Interviewer: The target is an ImmA/IrrE family metallo-endopeptidase, with the sequence: MTGTYLHWRSDLPPYLLGATDGERIWMRSDLSQVERRCVLAHELAHLEHGHSTCQPGPVEDAVDRYAARYLLPDPRVIADALVWAGMRFDEAADVLWVTERLLRVRLDPSHLHPAELAIIRERVAAADFTA

The starting minibinder is: VLSPEEFRRQLMAIMERIIEERRRRQREEGMDGLGADTVFLSPEELRALAIISRYISQYTPGNAAAFLEEARALLRRVHR

Structure prediction before any mutation:
Amino acid sequence: MTGTYLHWRSDLPPYLLGATDGERIWMRSDLSQVERRCVLAHELAHLEHGHSTCQPGPVEDAVDRYAARYLLPDPRVIADALVWAGMRFDEAADVLWVTERLLRVRLDPSHLHPAELAIIRERVAAADFTA
Amino acid sequence: VLSPEEFRRQLMAIMERIIEERRRRQREEGMDGLGADTVFLSPEELRALAIISRYISQYTPGNAAAFLEEARALLRRVHR
């Protein structure tokens, strides 16, 4: 990977938090620290996959899943956060230091491995009995 | 023992330091561009940022100091 220009922009459309063209990353200048963490992971995932143009929706969704797994690799850590948050996703996302949107991507039932789901369910169930 | 909040704050500070040192060097070297809103990051700096960002989700009381030490080592390596 060659070096990359990182641009902070105040003029991106409201729906766009970041972008890349394979050589540059643009990030909104008014992002929270948590948003910057998540947006950077997403844009770096594009670069790692060799994407140099806008990608179709399914590819964007796959990049989201890749970034979510990169930042939240261990379902046990996720389960503990959910326990502490009483299954409230906004509070769990705060503890994990990701956006709620990215946490929901990570836990999307359509793409969550059954072994990961089992781990999460078991730890949540165990905590309920000890709480 | 570091709290999760302090751990995150210190890791974010290291990440910001990586970016700010690169920006400072660019200003001193007179590199072209739109100035304060652009920085060129080397592959090593990008990798360091990704690694440190991932540590934030791996906090335990027993591992926080080790992750911070690793993050500081990454900072020193990219600043060499």

Designer: The structures here are predicted, and every verdict on binding is computed from them rather than measured.

Interviewer: Step 1 makes three replacements in the binder's first helix: Phe7 to Tyr, Met12 to Glu and Glu16 to Asp. What happens?

Designer: Computed binding goes down, so the starting sequence remains the working design. Position 7 has no steady contact, while position 16 goes from grazing target Gln33 and Arg36 to grazing only Arg36. Glu12 lies against target Gln33 and Trp97, as methionine does. A carboxylate may suit that aromatic ring less well, but this step doesn't isolate it.

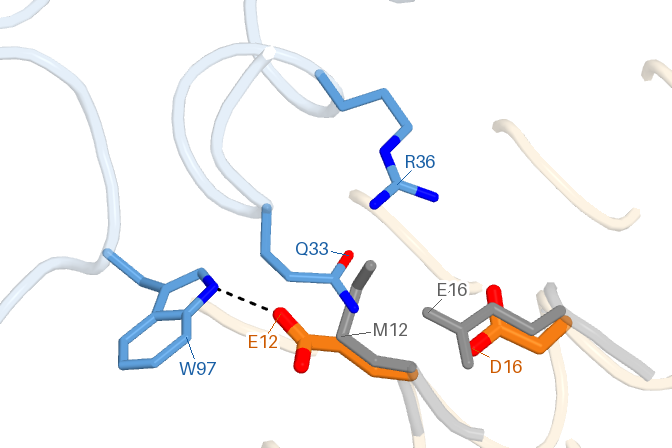
Met12 to Glu and Glu16 to Asp near target Gln33, Arg36 and Trp97, with old side chains gray, new ones orange and target residues blue. Each close-up shows one of several predicted models, with close polar atoms joined by dashes; the description keeps to bonds found in a majority of the models.

Interviewer: Step 2 takes Arg8 to Gln, in the same helix.

Designer: That is predicted to be neutral. Glutamine keeps arginine's packing against target Trp97 and adds hydrogen bonds to that residue and the backbone of target Val95. The new bonds may only repay the cost of displacing water. Arg8 stays.

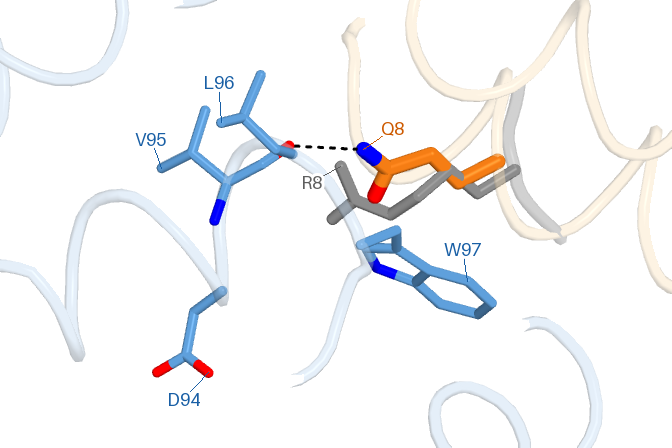
Arg8 to Gln beside target Val95 and Trp97.

Interviewer: What about step 3, with Met12 to Glu, Asp32 to Gly and Ala50 to Leu?

Designer: The modelled interaction gets weaker. In the binder's second helix, Leu50 keeps alanine's contacts with target Tyr70 and also reaches target Ala41 and Leu44. However, Glu12 loses target Gln33, and glycine may loosen the binder's loop at position 32, which has no steady target contact. These effects can't be separated here.

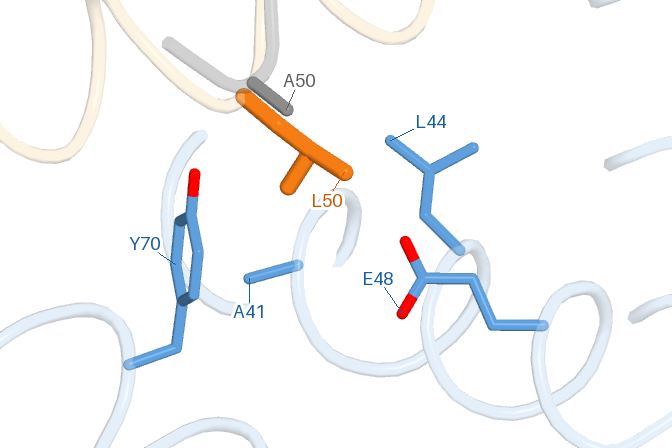
Ala50 to Leu among target Ala41, Leu44, Glu48 and Tyr70.

Interviewer: Step 4 combines Met12 to Glu, Thr38 to Val and Ser53 to Ala.

Designer: Predicted affinity is far lower, and the binder can't be placed reliably. Besides changing Met12, this removes two hydroxyls: Thr38, on the binder's strand, normally hydrogen-bonds to target His7, and Ser53, in the second helix, to target Arg37. Losing those bonds plausibly contributes.

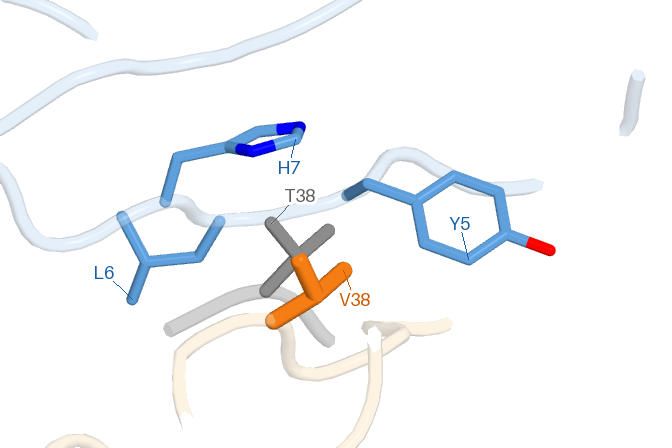
Thr38 to Val beside target Tyr5, Leu6 and His7.

Interviewer: And Arg8 to Leu alone, in step 5?

Designer: It is predicted to be strongly deleterious. Arginine rests against target Trp97, but the leucine variant has no dependable binding mode. Leucine can ordinarily pack against an aromatic ring, so the contacts don't explain this loss.

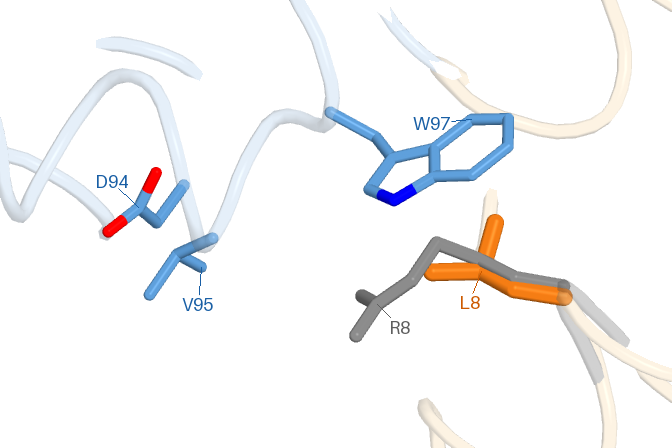
Arg8 to Leu, laid onto the earlier design's pose, near target Asp94, Val95 and Trp97.

Interviewer: Step 6 brings Arg23 to Val, Phe40 to Tyr and Arg54 to Lys.

Designer: Together they are expected to reduce affinity. Val23, in the first helix, loses arginine's contact with target Trp8. Lys54, in the second, still touches target Tyr70 but loses the hydrogen bond to its backbone and the packing against target Pro73. Tyr40 covers target Gly3, Thr4 and Tyr5 as phenylalanine does, though binder Pro43 leaves target Met1. The arginines' reach may be what is missed.

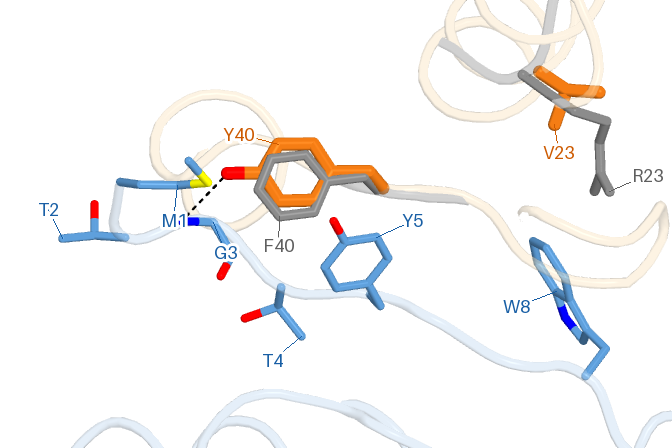
Phe40 to Tyr and Arg23 to Val with target Gly3, Thr4, Tyr5 and Trp8.

Interviewer: How does Phe40 to Leu fare in step 7?

Designer: Computed binding is about the same, and Phe40 stays. Leucine lies over the same target residues, Gly3 through Tyr5, suggesting that an aromatic ring isn't essential. Binder Met12 loses target Gln33, and binder Pro43 loses target Thr2 and Gly3, at no evident net cost.

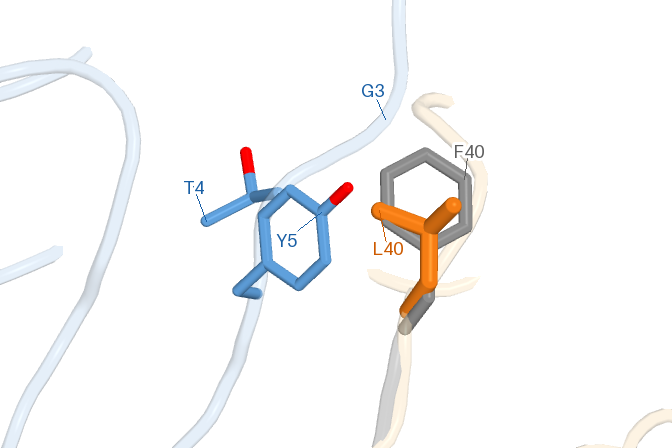
Phe40 to Leu against target Gly3, Thr4 and Tyr5.

Interviewer: Step 8 is Ser57 to Pro, in the second helix.

Designer: The modelled interaction gets much weaker, with no trustworthy arrangement of the complex. Serine hydrogen-bonds to target Arg37 and the backbone of target Leu71. Proline has neither a hydroxyl nor a backbone amide hydrogen, so it probably removes those links and distorts the helix too.

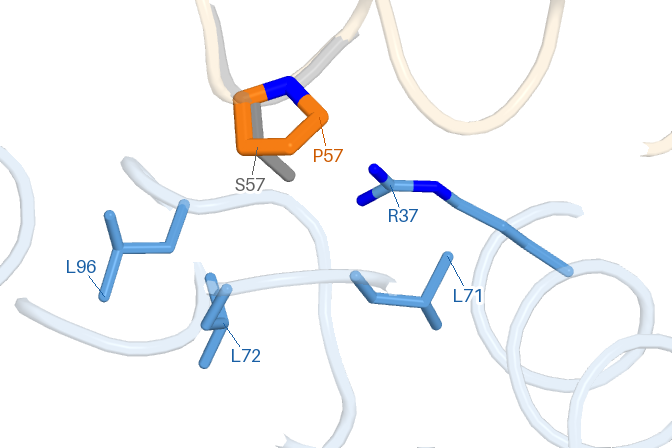
Ser57 to Pro, laid onto the earlier design's pose, near target Arg37 and Leu71.

Interviewer: Step 9 changes Asp37 to Ile, just before the binder's strand.

Designer: Computed binding drops sharply, and the binder's placement becomes uncertain. Asp37 pairs with target Trp8 through a main-chain hydrogen bond, which isoleucine could also make in principle. Perhaps a bulkier, less polar side chain disfavors the loop shape that presents this backbone.

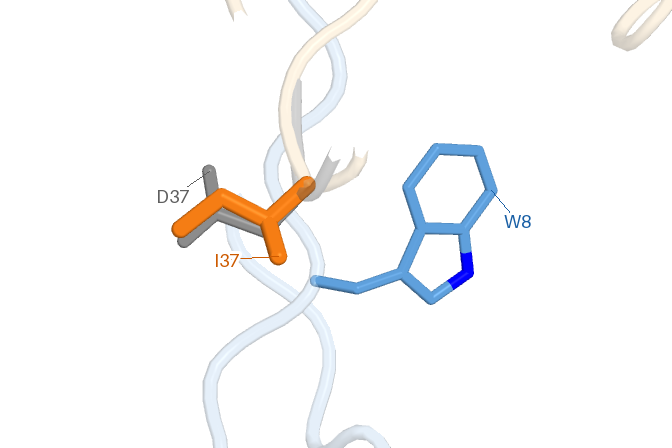
Asp37 to Ile beside target Trp8.

Interviewer: What comes of Ile19 to Val, Phe40 to Lys and Arg54 to Leu in step 10?

Designer: They are expected to reduce affinity greatly. No reliable complex emerges, so only the old contacts offer clues. The replacements shorten a first-helix side chain touching target Trp8, put a charge where phenylalanine covers target Tyr5, and remove arginine's hydrogen bond to target Tyr70. Any could contribute.

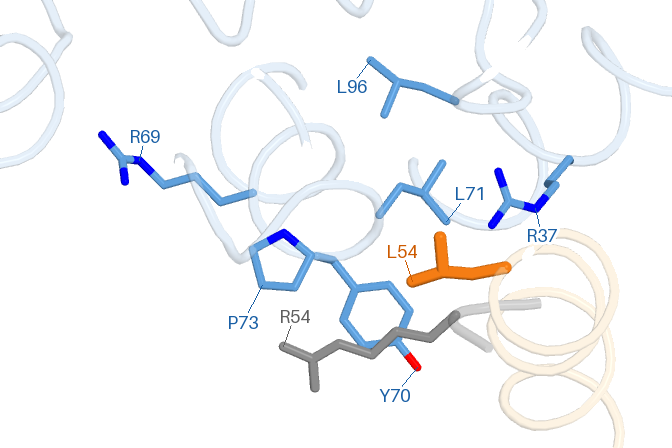
Arg54 to Leu near target Tyr70, Leu71 and Pro73.

Interviewer: Step 11 has Arg8 to Trp, Asp37 to Tyr and Pro43 to Val.

Designer: Predicted affinity is much lower, again without a credible binding mode. The original residues meet separate parts of the target: Trp97, the Trp8 backbone, and Met1 through Gly3, respectively. Added bulk could interfere, as could losing the proline that begins the second helix.

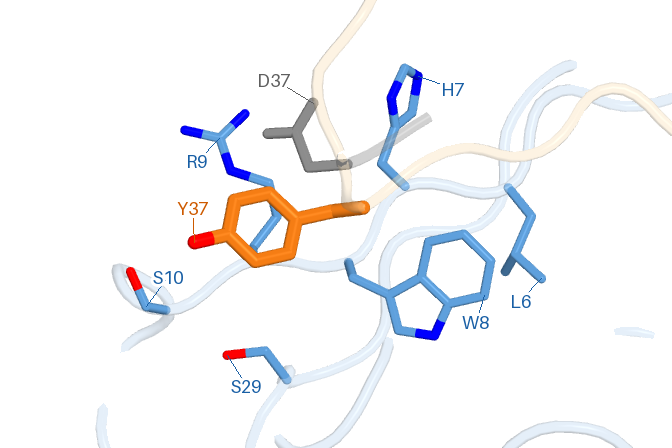
Asp37 to Tyr, laid onto the earlier design's pose, near target His7, Trp8 and Arg9.

Interviewer: Step 12 is Glu16 to Asp by itself.

Designer: Computed binding goes up, and Asp16 enters the working design. Glutamate brushes target Gln33 and Arg36, whereas aspartate brushes only Arg36. The shorter side chain keeps a negative charge near that arginine with less flexibility, but such faint contacts don't really explain the gain.

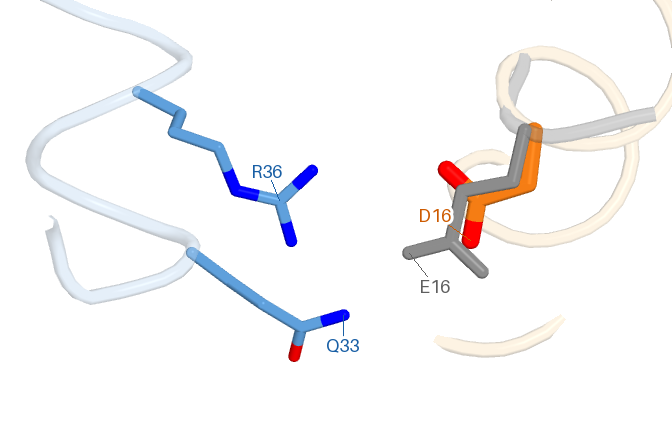
Glu16 to Asp near target Gln33 and Arg36.

Interviewer: Step 13 applies Arg8 to Ala, Asp16 to Glu and Ala50 to Leu.

Designer: Predicted affinity is essentially unchanged, so none is kept. Ala8 still touches target Trp97, and Leu50 adds target Leu44. Glu16 now hydrogen-bonds to target Gln33 and forms a salt bridge with target Arg36, while binder Ile51 loses a backbone hydrogen bond to target Tyr70. Since this reverses the previous replacement, gains and losses may be cancelling.

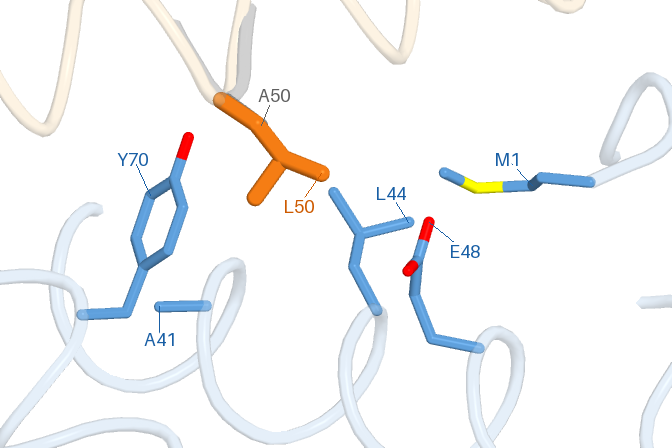
Ala50 to Leu with target Ala41, Leu44 and Tyr70.

Interviewer: In step 14, Arg8 to Ala and Ala50 to Leu come with Phe40 to Pro.

Designer: This combination is predicted to be highly deleterious. Ala8 retains target Trp97 and Leu50 reaches target Ala41 and Leu44, but Pro40 keeps only target Tyr5. Binder Val39 loses its packing against target Leu6 and Trp8, and binder Ile19 also leaves that tryptophan. Proline is the likeliest cause, since its constrained backbone fits poorly within a paired strand.

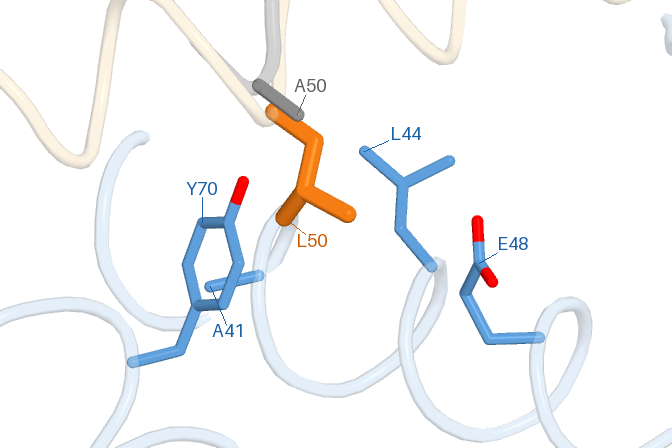
Ala50 to Leu beside target Ala41, Leu44, Glu48 and Tyr70.

Interviewer: What of step 15, with Leu34 to Lys, Phe40 to Ile and Ser53 to Thr?

Designer: The modelled interaction weakens. Loop position 34 loses target Tyr5, and Thr53 only skims target Arg37, to which serine hydrogen-bonds. The binder's strand also appears to slide: Ile40 sits against target Tyr5 and His7, Val39 replaces Asp37 in pairing with target Trp8, Leu41 pairs with target Leu6, and Thr38 loses target His7. Which replacement drives the shift is unclear.

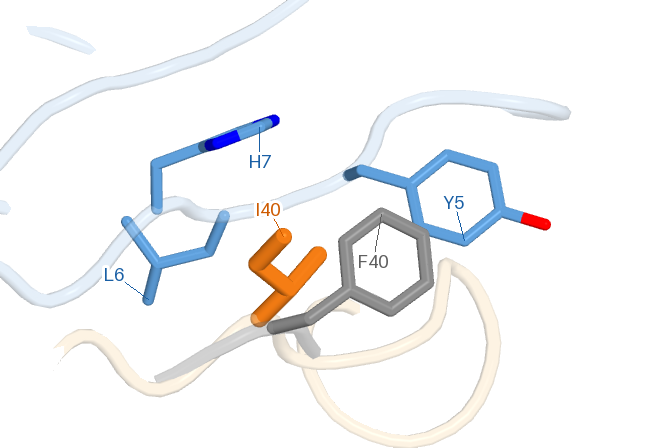
Phe40 to Ile near target Tyr5, Leu6 and His7, with the old binder laid onto the new pose.

Interviewer: Step 16 takes Met12 to Glu on its own.

Designer: Computed binding falls steeply. Position 12 keeps target Gln33 but loses target Trp97. Hydrogen bonds also disappear between binder Ser57 and target Arg37, and between binder Ile51 and target Tyr70. In this setting, methionine seems to provide nonpolar packing that glutamate alone can't replace.

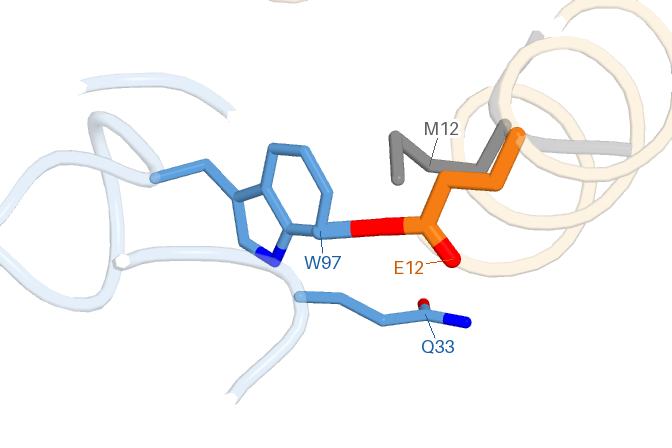
Met12 to Glu beside target Gln33 and Trp97.

Interviewer: Step 17 groups Met12 to Glu, Met15 to Trp and Phe67 to His.

Designer: The modelled interaction gets stronger, and all three join the working design. Met15 has no steady contact, but Trp15 reaches from the first helix to target Arg36 and Leu40. Glu12 again keeps only target Gln33, and position 67, in the third helix, has no steady contact either way. Binder Ser53 trades a hydrogen bond for packing against target Arg37, and binder Ser57 loses its bond to target Leu71. Tryptophan's broad ring plausibly makes up for the packing lost at position 12, although its effect isn't isolated from that of His67.

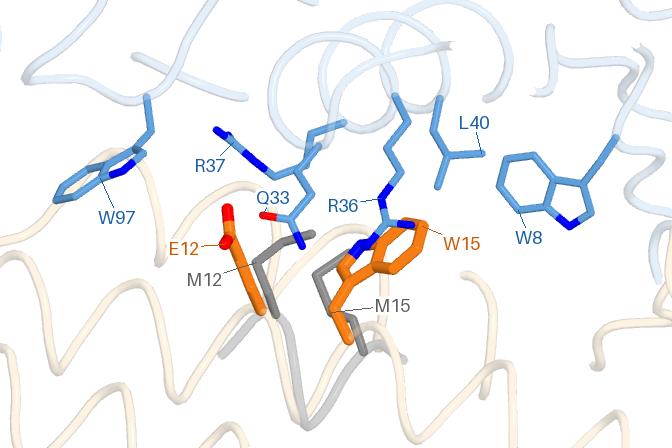
Met12 to Glu and Met15 to Trp among target Gln33, Arg36, Leu40 and Trp97.

Interviewer: Step 18 introduces Arg9 to Glu, Arg17 to Glu and Ala50 to Leu.

Designer: These are expected to enhance affinity, and all are carried forward. Leu50 adds nonpolar contact with target Ala41 and Leu44 while holding target Tyr70. Binder Leu46 gains target Met1 and Leu44, though binder Val39 loses its packing against target Leu6. Positions 9 and 17 make no steady contact before or after, but reversing their charges could affect the first helix or longer-range electrostatics. Leucine therefore can't take sole credit.

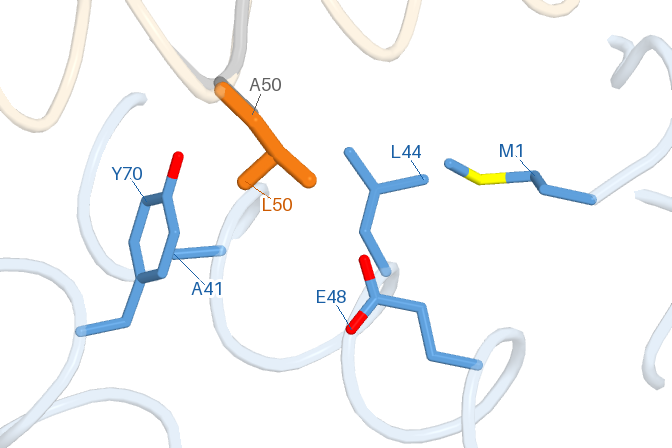
Ala50 to Leu with target Met1, Ala41, Leu44 and Tyr70.

Interviewer: And Arg8 to Ile, in step 19?

Designer: It is predicted to be neutral, so Arg8 stays. Isoleucine rests against target Trp97 as arginine does, and binder Val39 regains its packing against target Leu6. A positive charge seems unnecessary at position 8.

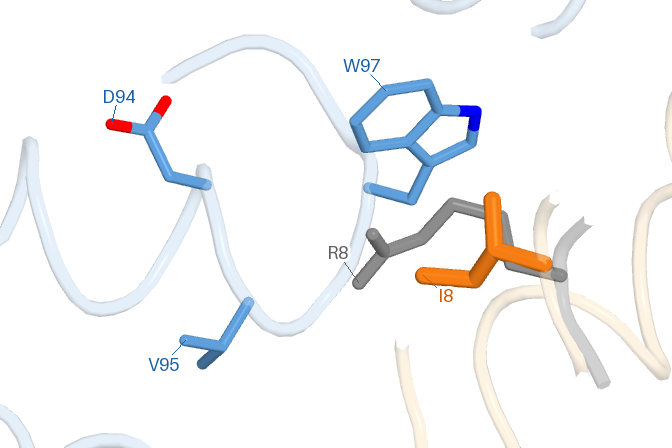
Arg8 to Ile near target Asp94, Val95 and Trp97.

Interviewer: Which design is best overall?

Designer: The working design from step 18, whose predicted affinity is far higher than at the start. It carries Arg9 to Glu, Met12 to Glu, Met15 to Trp, Glu16 to Asp, Arg17 to Glu, Ala50 to Leu and Phe67 to His.

Its sequence is: VLSPEEFREQLEAIWDEIIEERRRRQREEGMDGLGADTVFLSPEELRALLIISRYISQYTPGNAAAHLEEARALLRRVHR

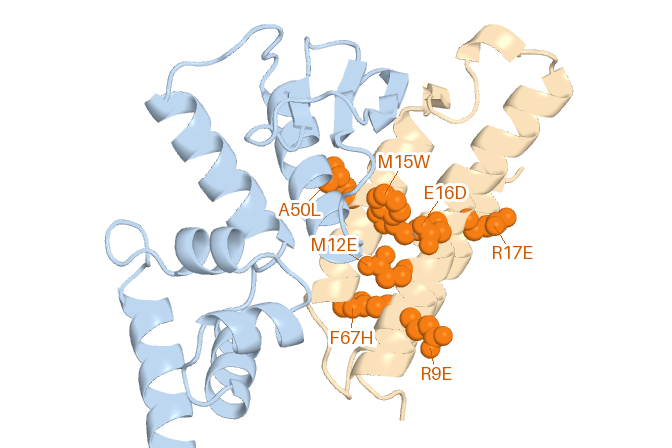
The whole final complex, with the target pale blue, the binder pale orange and side chains that differ from the start as orange spheres.

Interviewer: What does this target want from a binder?

Designer: The predictions favor a strand paired with the target's own, with the backbones of binder Asp37, Val39 and Leu41 bonded to target Trp8, Leu6 and Thr4. Binder Thr38 offers a hydroxyl to target His7, and position 40 suits phenylalanine or leucine.

On the first helix, they favor tryptophan at 15 against target Arg36 and Leu40, and isoleucine at 19 against target Trp8. In the confidently modelled final complex, binder Glu12 and Asp16 form salt bridges with target Arg36, and Glu12 also hydrogen-bonds to target Trp97. Position 8 accepts arginine, glutamine or isoleucine, although leucine fares badly.

On the second helix, they favor leucines at 46 and 50 around target Leu44, serines at 53 and 57 bonding to target Arg37, and arginine at 54 reaching the backbone of target Tyr70. Several of these preferences rest on combined replacements.

The predictions argue against proline at 57 and probably 40, bulky residues at 37, and glutamate at 12 without compensating changes, most plausibly new packing nearby.